Design review of a nanobody against a FeoA domain protein

The target was a FeoA domain protein from Thermoplasmata, a member of a family associated with ferrous iron uptake. The sequence used may be a single domain of the protein.

Target sequence: MQSTTAASADRGIPISLAKAGECGTVVRITGDAGTRKFLTDLGFTVGAQVQAVTDVKGSKILAVRGSRIAVDSRMASKIYFRPE

Starting nanobody (VHH) sequence: QVQLVESGGGLVQAGGSLRLSCAASGRTFSILTVGWFRQAQGKEREFVATIILVDGSTYYTNSVKGRFTISRDDATNTVYLQMNSLKPEDTAIYYCAASPGFREDLYNQPGLYHYWGQGTQVTVSS

Here is the predicted structure of the unmutated complex.
Amino acid sequence: MQSTTAASADRGIPISLAKAGECGTVVRITGDAGTRKFLTDLGFTVGAQVQAVTDVKGSKILAVRGSRIAVDSRMASKIYFRPE
Amino acid sequence: QVQLVESGGGLVQAGGSLRLSCAASGRTFSILTVGWFRQAQGKEREFVATIILVDGSTYYTNSVKGRFTISRDDATNTVYLQMNSLKPEDTAIYYCAASPGFREDLYNQPGLYHYWGQGTQVTVSS
């Protein structure tokens, strides 16, 4: 059981929960090794700045370093970011 | 969890046309991108065309622009590649590929496509 305030705050929230216009920083990628590599190759690395642009049926359209990126809801749930 | 089946390949004379189909089944609601790649014997697999299902955007490799058109039928979960003005250098195995993601500047990278079909042969005779 982990319940310290600082540790909980640093976990972030899944990017699937981000609202349009929300900006933040990637803090964690979950999933198996193949999934993590796929998401990293798309540009989701710890420390990357992201902006949620819009949702389409649970899929996320995001901006990372000026590039438009889309992920489905399953993949979006494996990316944790800290909203600004 | 996604299966892709290509069809429509075959033998055709130079200048002719073929339409390839890519039918998706399984967990298709998670597919955001469908693309076509091709591999000629002795060569690396190369990008041909892709369609972003979220907004309908399409991308093509330069050698097929104006000759090939990628499109989709939302009702049947099928993506098409219409190939016109075919040339002998278009001879290859054509693969349908799909991704649960998309990155605008990396649409042509095979590594970003998670699901692949078994391929369909296209042979263009001179």

The site took in helical target residues around Phe38, Leu42 and Met75, together with a strand running from Ser67 to Asp72. The binder faced it mainly with its CDR3 loop, supported by CDR1 and CDR2. Residues are numbered sequentially along each chain, without an antibody numbering scheme.

Nothing here was measured, and every structure and outcome is a computed prediction. Each trial applied mutations to the reference, meaning the best binder found up to that point, and was compared with it.

1. According to the prediction, F102I with R103N made the binder far worse at holding the target. In the starting CDR3, Phe102 had formed a backbone-to-backbone hydrogen bond with target Ala70, while Arg103 lay against target Leu42 and Ile69 and hydrogen-bonded to the Leu42 backbone. The variant could not be placed reliably, so its contacts were unknown. Asparagine may have been too short to replace arginine, though the two mutations could not be judged separately. The starting design remained the reference.

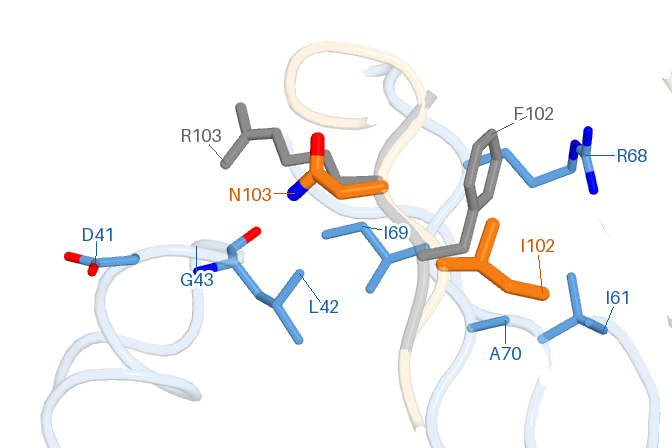
Binder mutations F102I and R103N laid onto the earlier pose near target Leu42, Ile69 and Ala70, with old side chains gray, new ones orange and target residues blue. In every panel, a dashed line is a polar contact in that particular model; some don't hold up in repeat predictions, and the text doesn't count them.

2. The F102V and R103F form of the binder was predicted to grip the target far less tightly. Again no dependable pose emerged. Phenylalanine at 103 offered a hydrophobic surface for target Leu42 and Ile69, but lacked arginine's flexibility and charge. Valine, branched next to the backbone, might also have disturbed the bond from 102 to target Ala70. Neither mutation was kept.

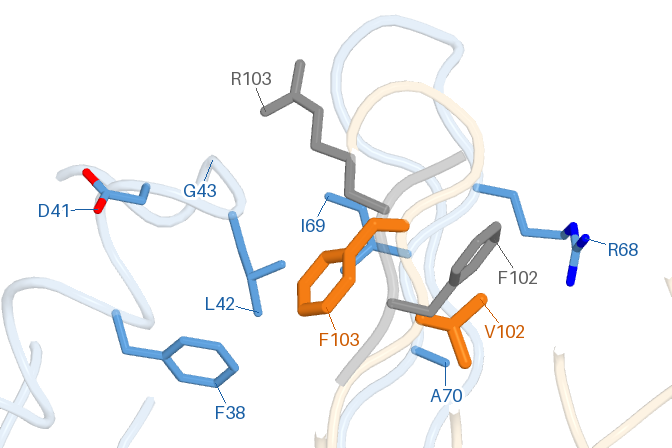
Binder mutations F102V and R103F laid onto the earlier pose near target Leu42, Ile69 and Ala70.

3. F29M and H114F in the binder strengthened predicted binding. Position 29 in CDR1 had no stable contact with the target before or after. His114 in CDR3 had none either, but its replacement, Phe114, packed against target Phe38, and binder Glu104 gained a salt bridge to target Arg68. A nonpolar ring meeting an aromatic helix residue was a plausible source of the gain, although an indirect effect of Met29 could not be excluded. Both mutations entered the reference.

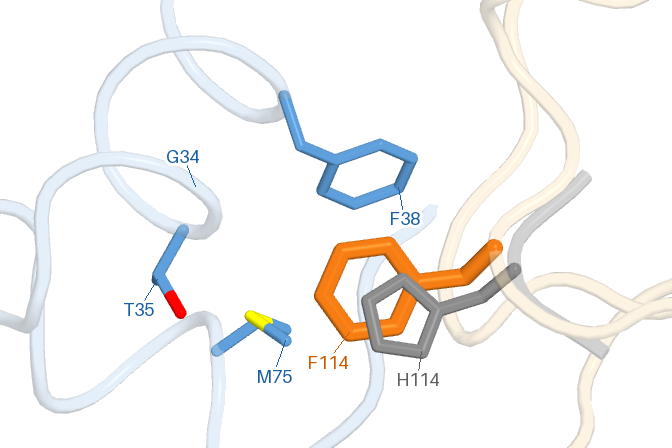
Binder mutation H114F beside target Thr35, Phe38 and Met75.

4. The computed change in binding for G101V with L106G was a large decrease. In CDR3, Gly101 had only grazed target Phe38, Leu42, Ala70 and Val71, whereas Val101 packed on Leu42 and Ile69. Shortening binder Leu106 removed a faint contact with target Asp41. The pose shifted, and binder Leu32 lost its packing on target Ser59, Val71 and Asp72. In this background, the displacement may have cost more than the valine gained. The reference was unchanged.

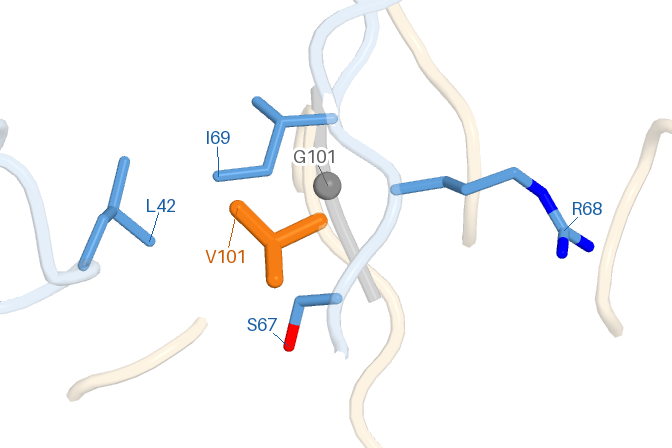
Binder mutation G101V near target Leu42 and Ile69, with the old binder laid onto the new pose.

5. By prediction, S57D with D105E left the binder about as good at holding the target as before. Binder position 57, in CDR2, went from brushing target Arg68 to forming a salt bridge with it, and Glu105 kept the hydrogen bond that Asp105 had made to target Ser67. Binder Ser30 gained a hydrogen bond to target Asp72, while binder Glu104 stopped packing on Arg68. An exposed salt bridge often yields little because both partners must shed water, which may have applied here. The pair was not adopted.

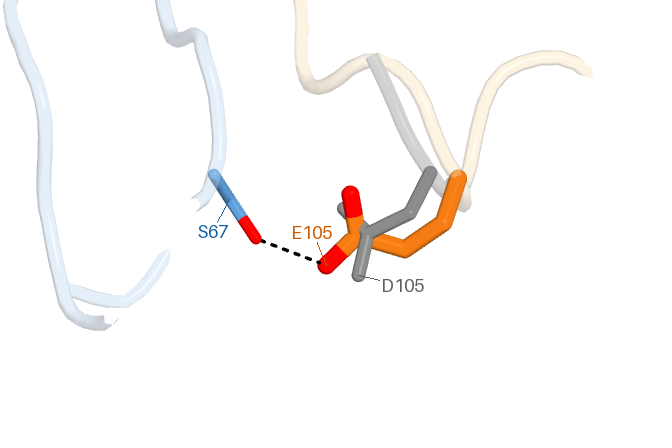
Binder mutation D105E beside target Ser67.

6. The binder carrying S57R and L112V was modelled as gripping the target more tightly. Arg57 in CDR2 made no lasting contact, and Val112 in CDR3 kept the leucine's packing on target Leu42 but gave up Asp41. Binder Phe114 now reached target Thr35, and binder Ser30 and Pro100 packed on target Asp72. Meanwhile, binder Leu32 lost target Ser59 and Asp72, and binder Asp55 lost its salt bridge to target Arg68. The mutated residues' own contacts did not explain the gain, which may have come from the surrounding loops settling differently. This design became the reference.

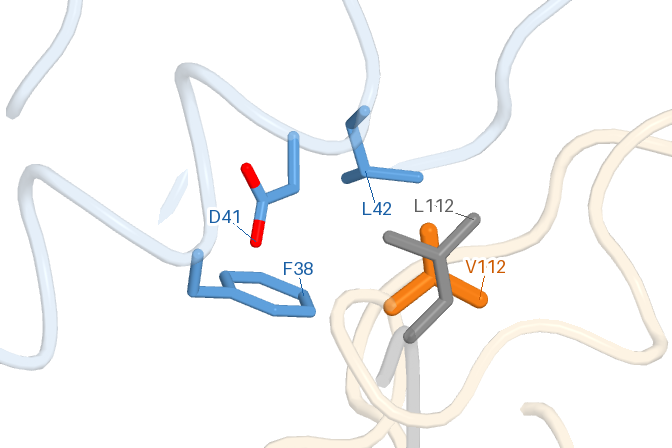
Binder mutation L112V near target Phe38, Asp41 and Leu42.

7. F102Y and R103H in the binder greatly weakened predicted binding. Tyr102 preserved the backbone bond to target Ala70. His103 still packed on target Leu42 and Ile69, but lost arginine's contact with Ser67 and its hydrogen bond to the Leu42 backbone. Binder Glu104 gained packing on target Ser67 and hydrogen bonds to the Arg68 backbone, while binder Pro100 stopped packing on target Asp72. A short, mostly neutral ring may have been a poor substitute for a long cationic chain, though the tyrosine could have contributed. Both mutations were discarded.

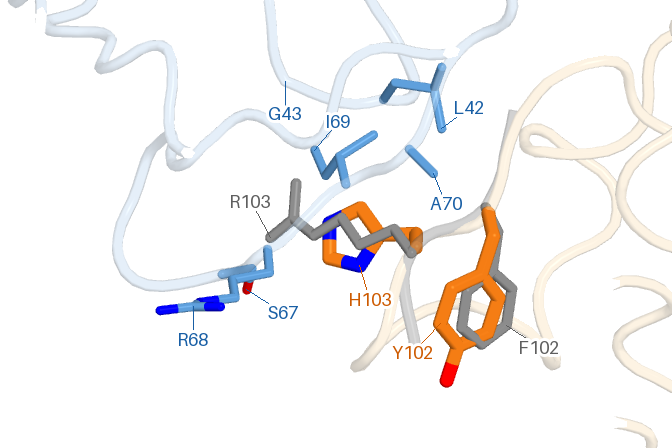
Binder mutations F102Y and R103H near target Leu42, Ser67, Ile69 and Ala70.

8. For R27Y with F114D, the predicted effect on binding was a steep fall. The model found no convincing placement. Tyrosine would have removed the like-charge pairing of binder Arg27 with target Arg74, but aspartate put a charge where binder Phe114 had covered target Thr35, Phe38 and Met75. Losing that largely nonpolar packing seemed the likelier cause. The reference stood.

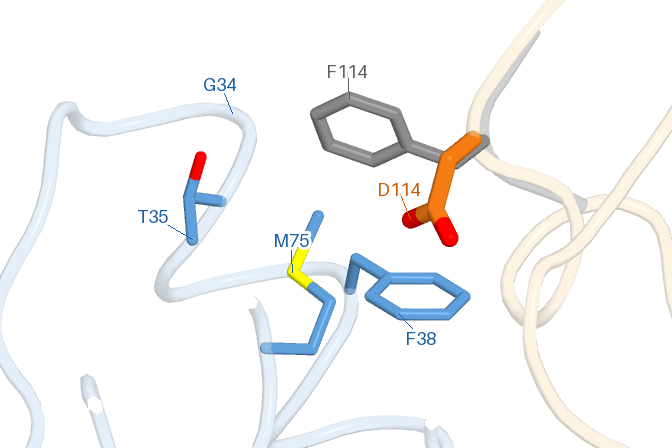
Binder mutation F114D laid onto the earlier pose near target Thr35, Phe38 and Met75.

9. According to the prediction, G101V, L106G and Y113F together made the binder better at holding the target. Val101 turned glycine's glancing contacts into packing on target Phe38, Leu42 and Val71, apparently filling a hydrophobic space between helix and strand. Gly106 made no stable contact, and position 113 only skimmed target Phe38 with either ring. Binder Arg103 lost its packing and hydrogen bond with target Leu42, and binder Pro100 lost its packing on target Asp72. The first two mutations had fared badly in trial 4, so their effect depended on context: Y113F, the intervening S57R and L112V, or a combination may have let the valine fit. All three were carried forward.

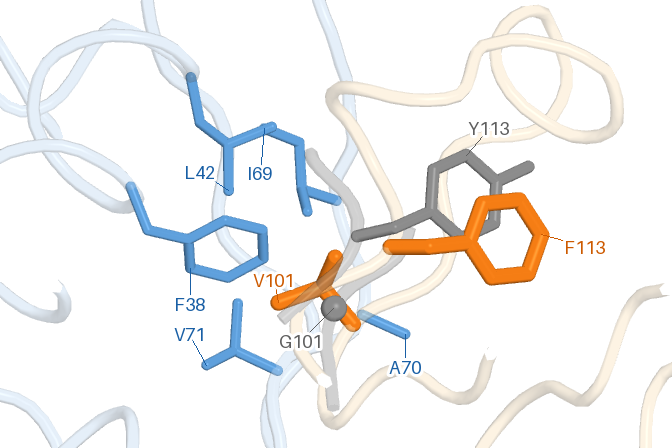
Binder mutations G101V and Y113F near target Phe38, Leu42 and Val71.

10. The S30P and V112G variant was expected to grip the target much less tightly. It gave no trustworthy pose. Binder Ser30 had rested against target Asp72, and proline would have restricted the CDR1 backbone and removed a hydroxyl beside that acid. Binder Val112 had only lightly touched target Phe38 and Leu42, but glycine there could have loosened CDR3. Both explanations were tentative, and the reference was retained.

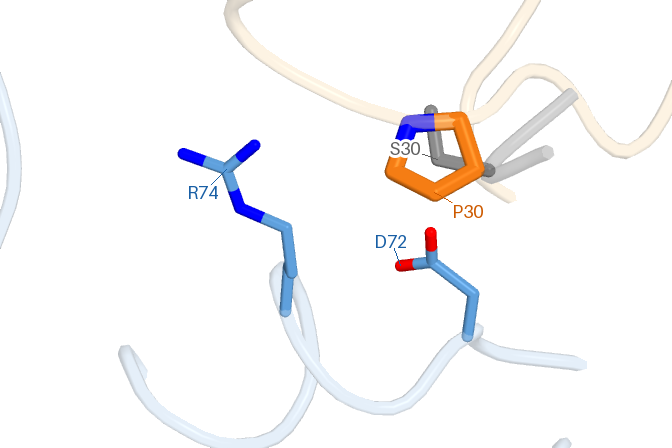
Binder mutation S30P near target Asp72 and Arg74.

11. R103F and F114E in the binder sharply weakened predicted binding. No reliable complex was obtained. Binder Arg103, which by now packed only on target Ile69, was exchanged for a rigid ring, and an acid replaced the binder's Phe114 over target Thr35, Phe38 and Met75. Each change echoed an earlier loss, in trials 2 and 8 respectively, and either might have been enough. Neither was kept.

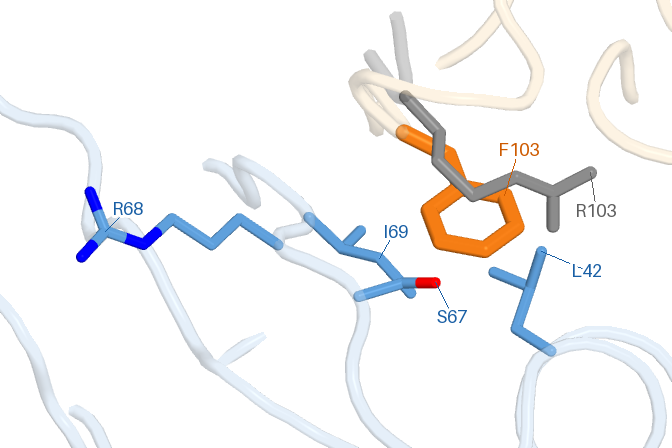
Binder mutation R103F near target Leu42, Ser67 and Ile69.

12. The modelled change in binding for L32I, V112M and F114N was a large drop. The variant's position on the target was uncertain. Isoleucine altered the branching of binder Leu32, which had packed on target Ala70 and Val71, and methionine lengthened a side chain at the edge of target Phe38 and Leu42. Asparagine at 114 suggested that even an uncharged polar group was a poor match for the Phe38 patch, but the three effects could not be untangled. The reference did not change.

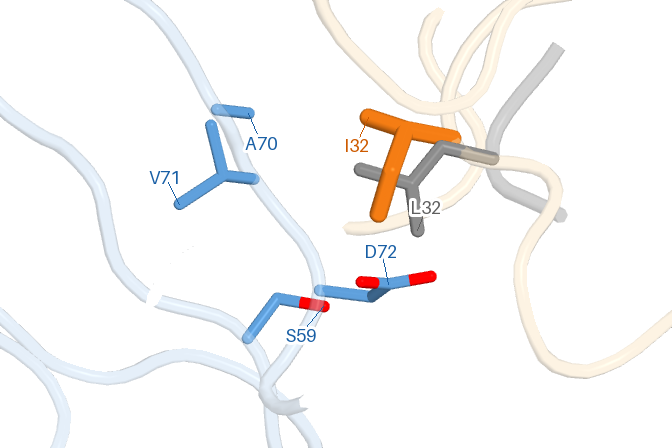
Binder mutation L32I near target Ala70, Val71 and Asp72.

13. The prediction had G111I, F114W and Y115S making the binder far worse at holding the target. Ile111 packed on target Asp41, where glycine had merely brushed Phe38, and binder Val112 gained packing on target Leu42. Trp114 kept target Thr35 and Phe38 but exchanged Met75 for Gly34, hinting that the larger ring sat differently. Position 115 had no stable target contact either way, although its tyrosine may have supported CDR3. The contacts alone did not account for so large a loss, and the set was dropped.

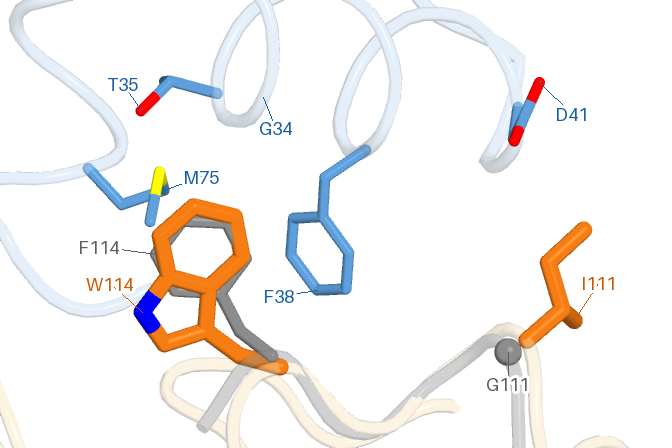
Binder mutations F114W and G111I near target Gly34, Thr35, Phe38, Asp41 and Met75.

14. The S30H and L32R form was computed to grip the target far less tightly. It could not be positioned with confidence. In CDR1, Ser30 had packed on target Asp72, and Leu32 on target Ala70 and Val71. Although the nearby acid might seem to invite basic residues, both replacements were bulkier, and arginine brought a charge to a nonpolar contact. Crowding or that mismatch could have explained the result. The reference stayed in place.

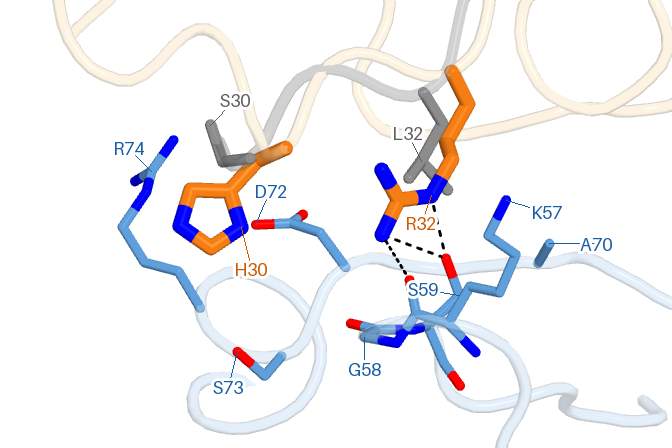
Binder mutations S30H and L32R near target Ser59, Ala70 and Asp72.

15. R27Q and L32Y in the binder weakened predicted binding by a wide margin. No credible pose was available to inspect. Glutamine removed the positive charge next to target Arg74, but binder Arg27 had also packed on that residue. Tyrosine may have been too large for the place binder Leu32 occupied on target Ala70 and Val71. As in trial 8, removing the apparent repulsion did not rescue the pair, which was set aside.

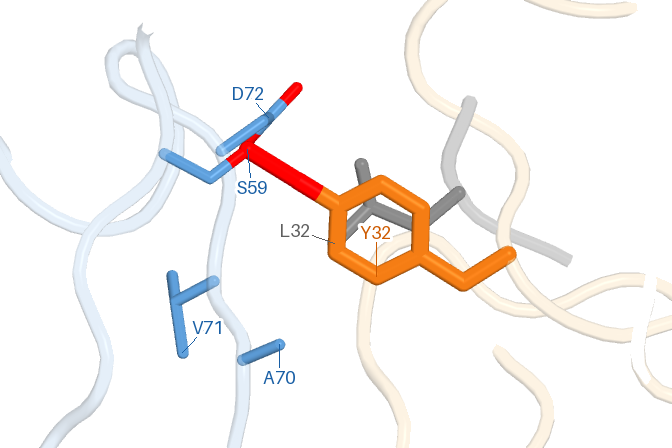
Binder mutation L32Y near target Ser59, Ala70, Val71 and Asp72.

16. For P100I, F102W and F113Y, the computed result was a large decrease in binding. Ile100 still packed on target Phe38 and Met75 but lacked proline's backbone hydrogen bond to Asp72. Trp102 kept the bond to target Ala70 and added packing on Ile61, while Tyr113 lost a faint contact with target Phe38. Binder Glu104 and Asp105 gained contacts with target Arg68 and Ser67 respectively, but binder Phe114 came away from target Thr35 and Met75. Proline may have held CDR3 in a shape that served both helix and strand. None of the mutations was adopted.

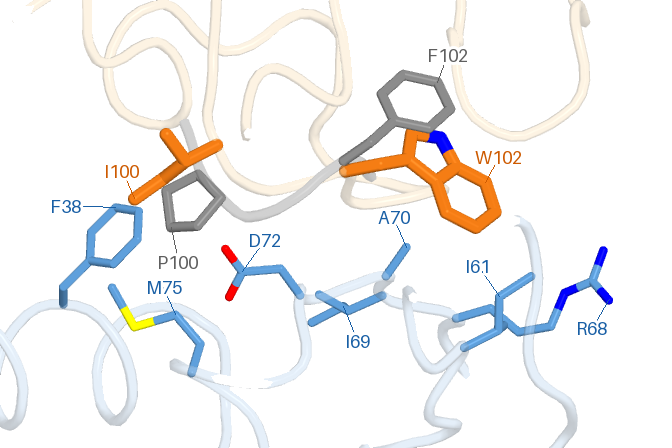
Binder mutations P100I and F102W near target Phe38, Ile61, Ala70, Asp72 and Met75.

17. According to the prediction, R103K with G111Y made the binder better at holding the target. Lys103 kept arginine's packing on target Ile69, along with a long, flexible, positively charged chain. Tyr111 packed on target Asp41 and Leu42, where glycine had scarcely reached Phe38, and binder Val101 extended its packing to target Ile69. Broader coverage of the helix by the ring was a reasonable explanation, though neither mutation was tested alone. Both joined the reference.

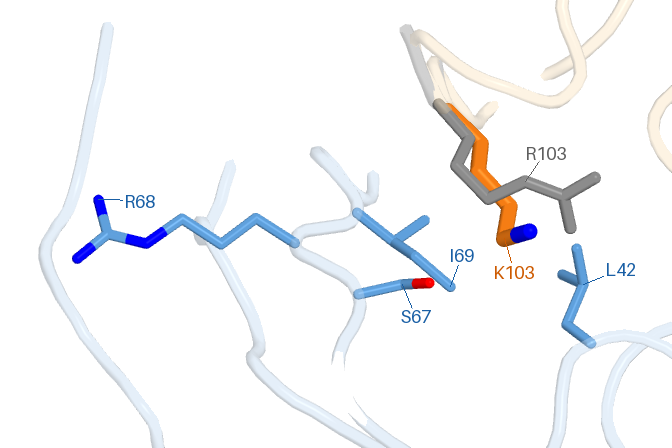
Binder mutation R103K near target Leu42, Ser67 and Ile69.

18. The L32F and V112I form of the binder was predicted to grip the target less tightly. Phe32 kept target Ala70 and Val71 and added Ser59 and Asp72, while Ile112 stayed as peripheral to target Phe38 and Leu42 as valine had been. CDR1 rearranged its contacts: Thr28 gained a backbone hydrogen bond involving target Arg74, Met29 packed on target Asp72 and Met75, and Arg27 left target Arg74. These additions did not explain the decline, though accommodating the ring may have strained the loop. The reference was kept.

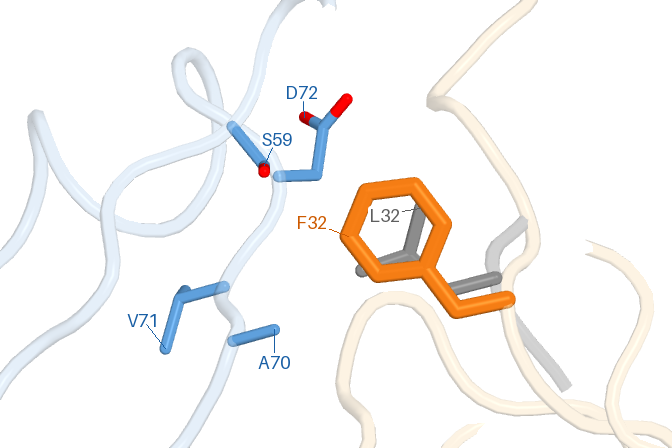
Binder mutation L32F near target Ser59, Ala70, Val71 and Asp72.

The best design overall came from trial 17. It carried F29M, S57R, G101V, R103K, L106G, G111Y, L112V, Y113F and H114F, had a confidently modelled interface, and was predicted to bind far better than the start.

Final sequence: QVQLVESGGGLVQAGGSLRLSCAASGRTMSILTVGWFRQAQGKEREFVATIILVDGRTYYTNSVKGRFTISRDDATNTVYLQMNSLKPEDTAIYYCAASPVFKEDGYNQPYVFFYWGQGTQVTVSS

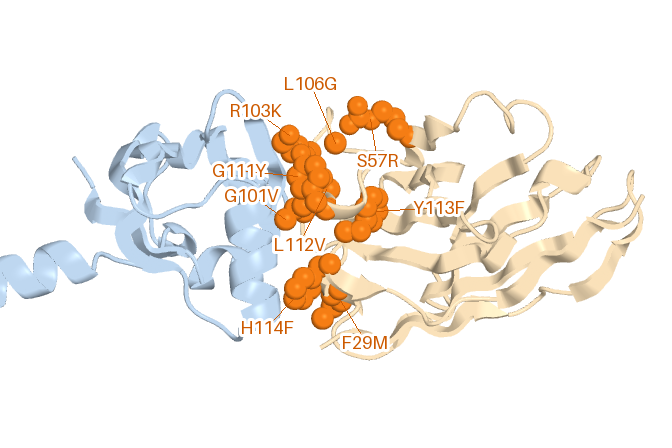
The whole final complex, with the target pale blue, the binder pale orange and side chains that differ from the start shown as orange spheres.

The predictions favored a binder that covered the target's hydrophobic surface with CDR3 while keeping backbone hydrogen bonds to its strand. Binder Pro100 and Phe102 supplied those bonds, to target Asp72 and Ala70. Packing came from proline at 100 on target Phe38 and Met75, compact valine at 101 among Phe38, Leu42, Ile69 and Val71, tyrosine at 111 on Asp41 and Leu42, and phenylalanine at 114 on Thr35, Phe38 and Met75. Binder position 103 did best with a long basic side chain, lysine or arginine, against target Ile69. Outside CDR3, the preferred design kept leucine at 32 on target Ala70 and Val71, small serine at 30 beside Asp72, Arg27 against Arg74, and Val54 against Lys57.

The predictions disfavored variants with polar or acidic residues or tryptophan at binder position 114, rings or asparagine at 103, or any tested replacement at 27, 30, 32, 100 or 102. An added salt bridge to target Arg68 brought no evident benefit. Because every trial combined mutations, these preferences remained inferences, and valine at 101 was favored only in a background that could accommodate it.